# Mutating a minibinder against a bacterial Nudix hydrolase domain-containing protein

The target was a bacterial Nudix hydrolase domain-containing protein.

Target sequence: MDNIEQPVIGVGAILVRPDGAVLLGYRDKPGESPSWCLPGGHVDAGESFEAAAVREIAEETGISDLRRPKLLAITQNLNSAVSVVTGAVLAKVKQEAEAFVLEPEVFTEWCWFSSGALPMPLFPASQAVLAHWQGHEPPVGWLTYPIASVA

Starting minibinder sequence: MSEELEKLGPYIWLITFQEDNYRVLIMWNRYDEETGKYIFNVHVYDPEGLVFSFTYEVSEDELEKAAEKILEEAKERLRER

All structures and binding effects described here were computed, not measured.

In the first trial, S53V was predicted to favor binding. Ser53, on the binder's fifth strand, had made no steady contact, whereas valine rested against target Ser48. Its branched nonpolar side chain probably added useful packing, although binder Asn29 lost a hydrogen bond to the backbone of target Ala45. S53V joined the parent sequence, the best design so far and the basis for the next trial.

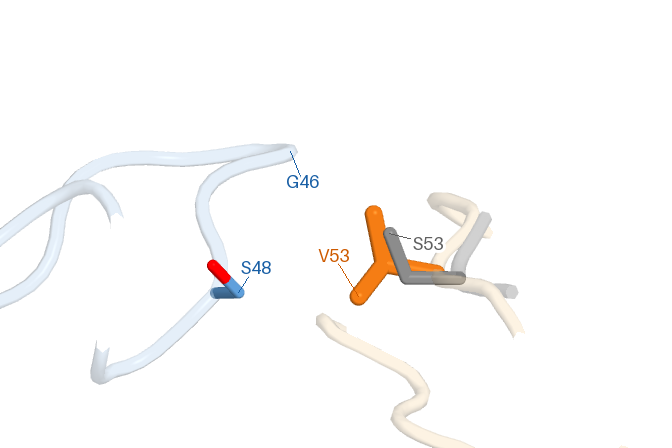
S53V beside target Gly46 and Ser48, with the old side chain in gray, the new one in orange and target residues in blue. Each close-up shows one of several predicted models, with close polar atoms joined by dashes; the discussion ignores those that don't recur across predictions.

The takeaway for L8T+H43N was that predicted binding deteriorated sharply. On the binder's first strand, threonine preserved leucine's backbone hydrogen bond to target Gln76 and its contact with target Tyr145. On the fourth strand, binder His43 had hydrogen-bonded to the backbone of target Glu47 and lain against Ser48 and Phe49, which asparagine only grazed. Thinner packing may explain the loss, but neither mutation was tested alone.

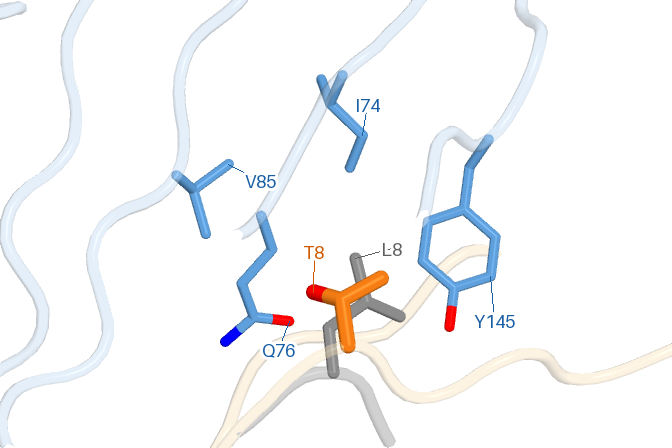
L8T with target Ile74, Gln76, Val85 and Tyr145.

For H43G+E64W, the call was that predicted binding went down. Glycine has no side chain, and it kept none of binder His43's steady contacts. In a binder loop, Glu64 had brushed target Met1, and tryptophan found no lasting partner. Losing histidine seemed the likelier cause, though the pairing left that open.

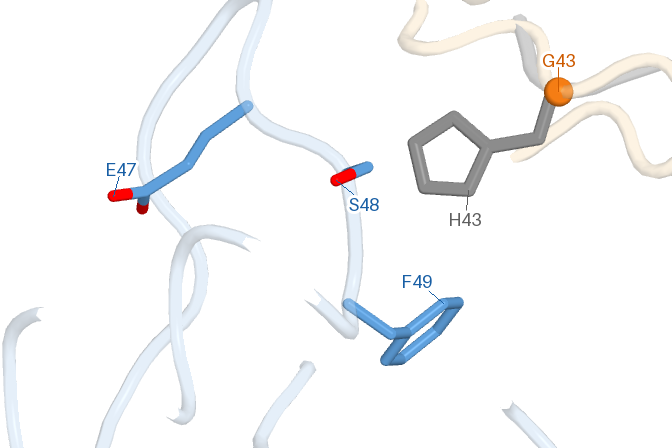
H43G with target Glu47, Ser48 and Phe49.

When L8F was tried, modelled binding dropped. Phenylalanine retained the contacts with target Gln76 and Tyr145 and also reached Ile74, while binder Leu14 shifted from target Tyr145 to Ile147. The ring may have disturbed the neighboring packing enough to outweigh its extra reach.

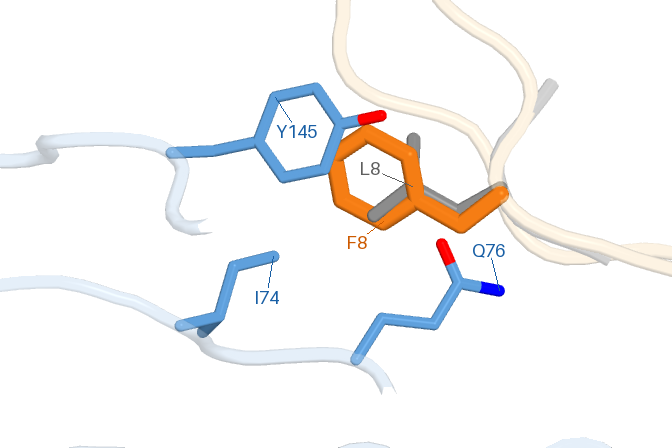
L8F with target Ile74, Gln76 and Tyr145.

Computationally, the binder carrying I12V bound comparably to the parent sequence. At this second-strand position, both isoleucine and valine lay against target Pro7, suggesting that a slightly shorter nonpolar side chain was enough. The parent sequence kept Ile12.

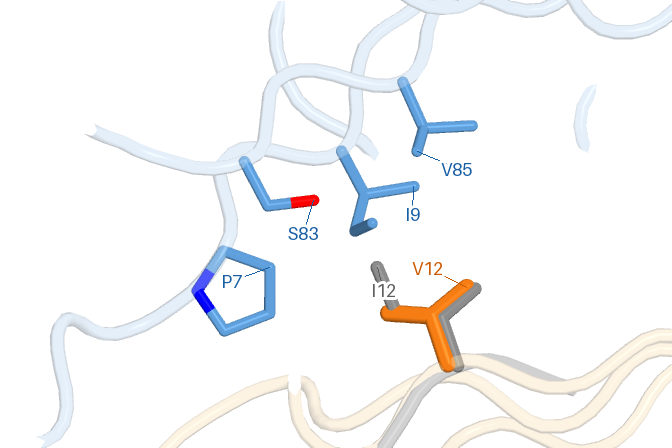
I12V with target Pro7, Ile9, Ser83 and Val85.

For predicted binding to the target, L25I+W28L was beneficial. Both positions lie on the binder's third strand. Leu25 had touched target Phe49 and Ile74, while isoleucine touched Ile74 and Ile147. Binder Trp28 had spread across target Ile4, Glu5, Gln6 and Pro7, while leucine covered just Gln6 and Pro7.

Elsewhere, binder Tyr38 met target Ile4, binder Tyr45 gained a hydrogen bond to target Glu50, and binder Asn41 gained one to the backbone of target Glu47. Binder His43 lost its bond to that backbone, and binder Asn29 lost its backbone bond to target Gln6. The sheet may have settled into a better overall fit. Neither mutation could be credited alone, and both were carried forward.

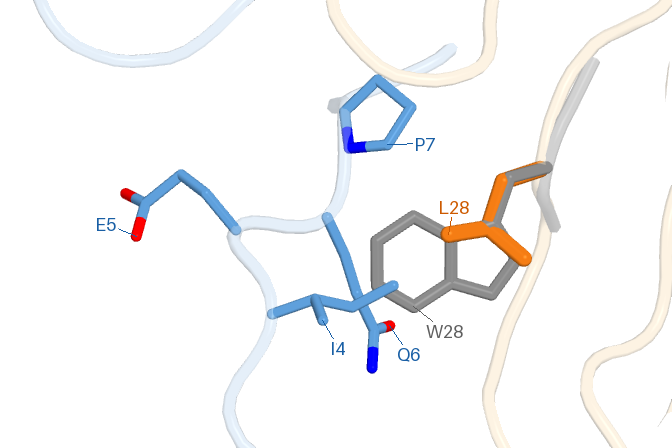
W28L with target Ile4, Glu5, Gln6 and Pro7.

Against this target, L8Y was predicted to be unfavorable. Tyrosine maintained the contacts with target Gln76 and Tyr145 and added Leu143, while binder Leu50 lost contact with target Glu50. As with phenylalanine, a ring touched more of the target but apparently fitted less well than leucine.

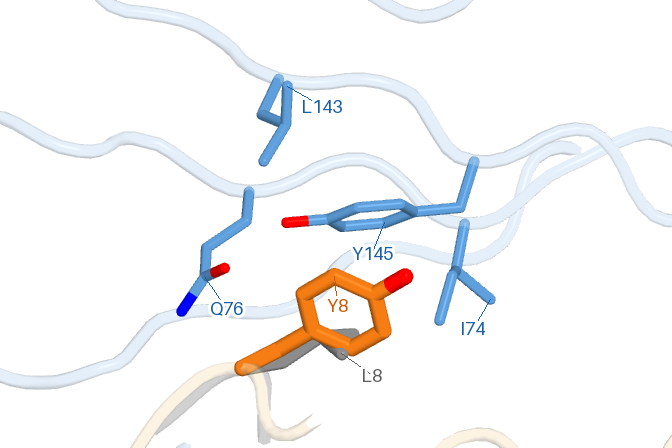
L8Y with target Ile74, Gln76, Leu143 and Tyr145.

With L8Y+L14I, the takeaway was a large deterioration in predicted binding. Tyrosine behaved as before, and isoleucine, on the binder's second strand, touched target Tyr145 just as Leu14 had. Since L8Y alone had cost less, L14I probably added to the damage in this combination. The contacts did not show why.

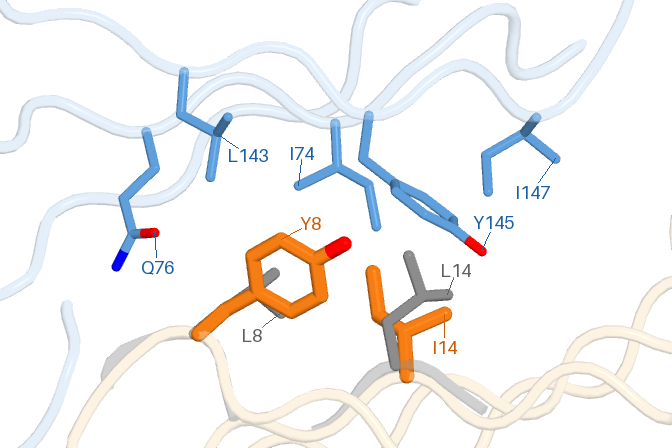
L8Y+L14I with target Ile74, Gln76, Leu143, Tyr145 and Ile147.

The call for S2K+E6L was that predicted binding stayed flat. Neither serine nor lysine at binder loop position 2 engaged the target steadily. On the first strand, binder Glu6 had skimmed target Tyr145, and leucine made fuller contact with the ring. That brought no evident net benefit, and the pair was left behind.

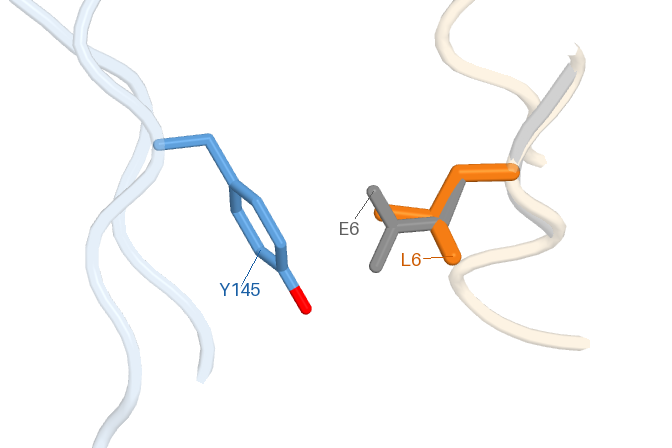
E6L with target Tyr145.

The next trial tried N41Y+H43Y, and modelled binding dropped steeply. Asn41, on the binder's fourth strand, had hydrogen-bonded to the backbone of target Asp44, Gly46 and Glu47 and touched Ala45. Tyrosine there merely leaned on target Gly46. Binder Tyr43 bonded to the backbone of target Glu47 and kept histidine's contact with Ser48, but lost Phe49. Among other shifts, binder Asn29 lost its bond to target Val43. The large rings probably disrupted the polar fit to this target loop, though their separate effects were unknown.

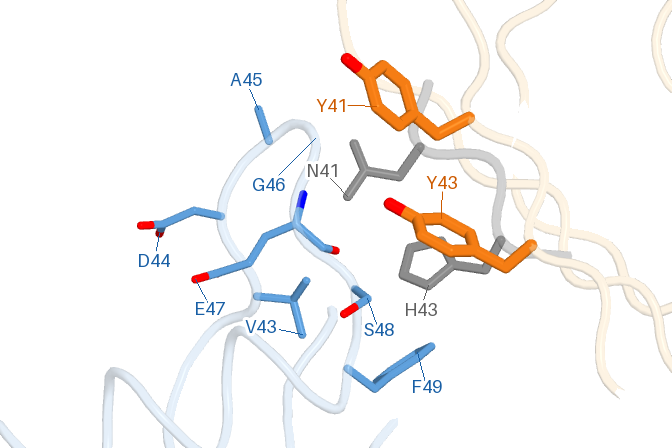
N41Y+H43Y with the target stretch from Val43 to Phe49.

Computationally, the R23M binder bound about as well as the parent sequence. On the binder's third strand, methionine kept arginine's contact with target Ile147 but gave up its hydrogen bond to the backbone of target Pro146. That bond appeared dispensable, or was offset as other contacts shifted. The parent sequence retained Arg23.

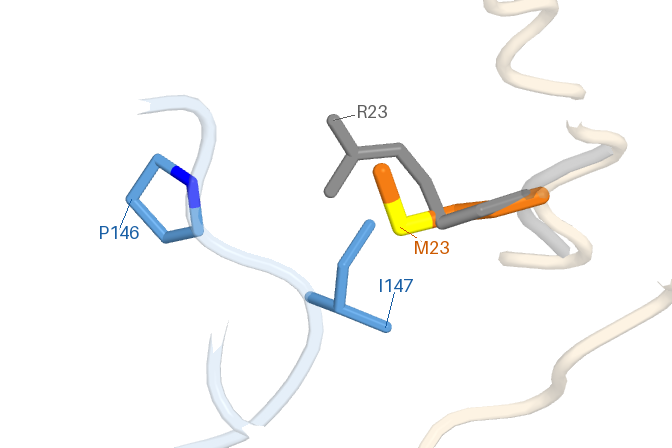
R23M with target Pro146 and Ile147.

For predicted binding, N41L was strongly detrimental. Leucine still touched target Ala45, but the hydrogen bonds to the backbone of target Asp44, Gly46 and Glu47 vanished. Binder Asn29 also lost its bond to target Val43, and binder Leu50 and Val53 lost packing contacts. Leucine is close to asparagine in shape, so this single mutation pointed to the polar amide as the feature that suited the loop's exposed backbone.

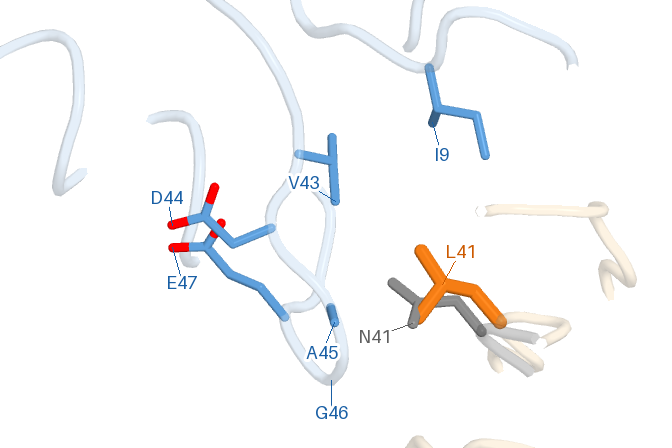
N41L with target Ile9 and the loop from Val43 to Glu47.

N29D came out as unfavorable in the prediction. On the binder's third strand, aspartate stayed against target Ala45 but lost asparagine's hydrogen bond to the backbone of target Val43. Binder Asn41 also lost its bonds to target Asp44 and Glu47. Aspartate's charged side chain cannot donate a hydrogen bond, and it may also have been repelled by this acidic loop.

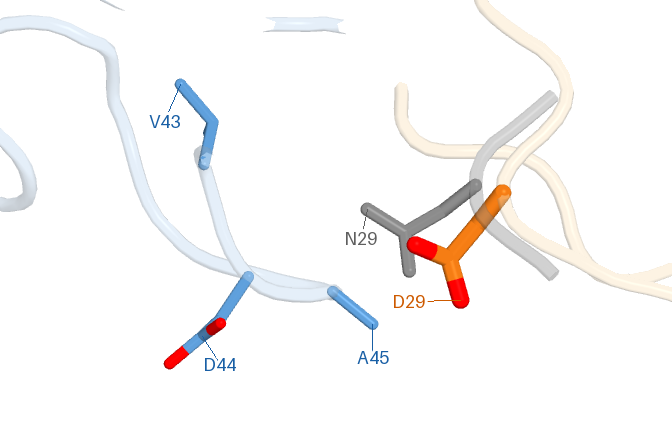
N29D with target Val43, Asp44 and Ala45.

The takeaway for I15V+M27N was that predicted binding improved. Position 15, on the binder's second strand, had no steady target contact before or after. On the third strand, binder Met27 had touched target Ile9 and Phe49, while asparagine touched only Ile9. Binder Ile25 picked up target Phe49, and binder Asn41 lost its bond to target Glu47. These contacts did not clearly explain the gain or assign it to either mutation. Both entered the parent sequence.

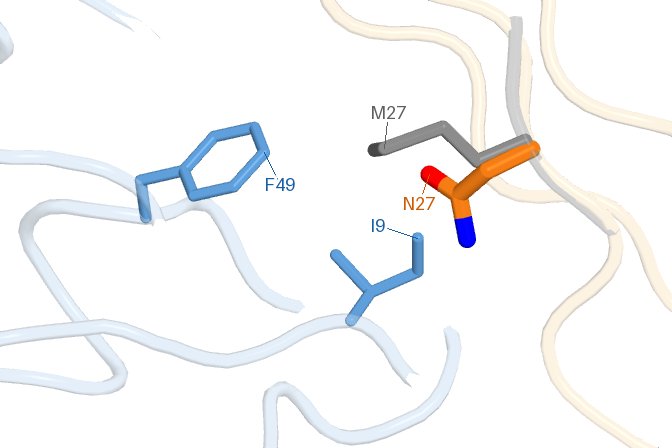
M27N with target Ile9 and Phe49.

On P10F+Y45V, the call was that predicted binding went far down. Pro10, in a binder loop, had touched target Glu5. Tyr45, on the binder's fourth strand, had hydrogen-bonded to target Glu50 and nestled against Glu50, Leu71 and Ile147. The variant could not be placed reliably on the target, so its contacts were unknown. Losing proline's rigidity, tyrosine's reach or both could have been responsible.

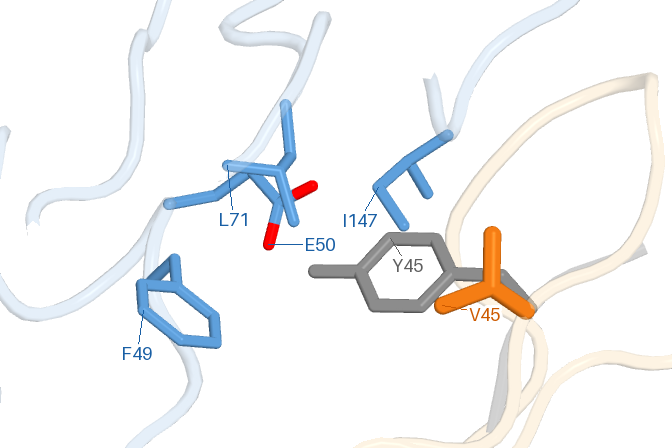
Y45V, laid onto the earlier design's pose, with target Phe49, Glu50, Leu71 and Ile147.

When I12T was tried, modelled binding fell sharply. Binder Ile12 had sat against target Pro7 and Val85, but threonine made no steady contact, and the binder adopted a different pose. Similarly sized valine had been tolerated in an earlier parent sequence, so the likely problem was a polar hydroxyl facing a nonpolar patch.

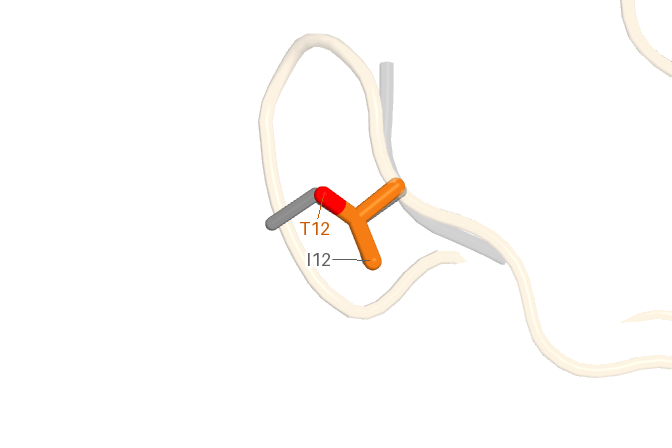
I12T, with the old binder laid onto the new pose and no target residue close enough to draw.

Computationally, the binder carrying H43F+L50H bound less well than the parent sequence. Phenylalanine kept histidine's contacts with target Ser48 and Phe49 and added Ile9 and Val43. On the binder's fifth strand, position 50 only grazed target Ser48 and Glu50 with either side chain. Binder Leu28 traded target Gln6 for Ile4, and binder Asn29 lost a hydrogen bond to the backbone of target Ala45. The larger ring may have unsettled the fit to the loop, but L50H could also have contributed.

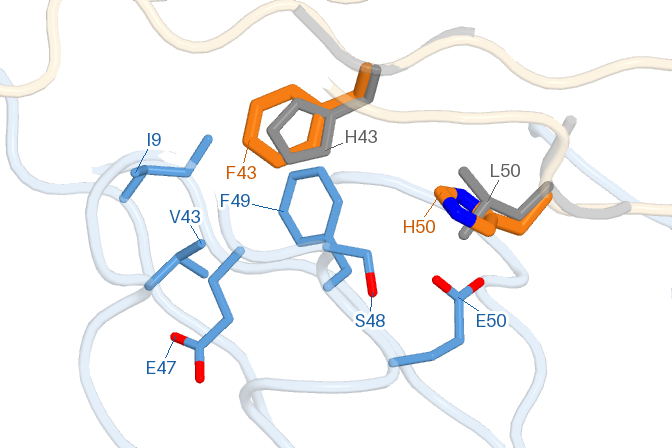
H43F+L50H with target Ile9, Val43, Glu47, Ser48, Phe49 and Glu50.

The best design overall carried I15V+L25I+M27N+W28L+S53V. It was predicted to bind far better than the starting design, and its interface was modelled with confidence.

Final sequence: MSEELEKLGPYIWLVTFQEDNYRVIINLNRYDEETGKYIFNVHVYDPEGLVFVFTYEVSEDELEKAAEKILEEAKERLRER

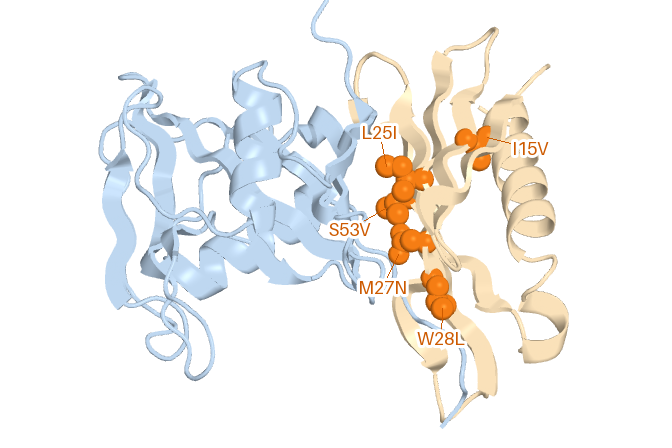
The final complex, with the target in pale blue, the binder in pale orange and side chains that differ from the start as orange spheres.

For this target, the predictions favored a binder sheet that offered hydrogen bonds to exposed loop backbone and well-fitted nonpolar side chains around it. Binder Asn29 and Asn41 supplied neutral amides to the target's Val43 to Gly46 stretch. Nearby, binder Val53 covered target Ser48, and binder His43 met Ser48 and Phe49. Every variant replacing that histidine fared worse, though each carried another mutation.

The favored nonpolar contacts were binder Leu8 and Leu14 against target Tyr145, and isoleucine or valine at binder position 12 against target Pro7. Binder Ile25 with Leu28, and Val15 with Asn27, were supported only as pairs, as was keeping Pro10 and Tyr45. On the binder, the predictions argued against aromatic rings at position 8, threonine at 12, aspartate at 29 and losing the amide at 41. Touching more of the target did not by itself improve predicted binding.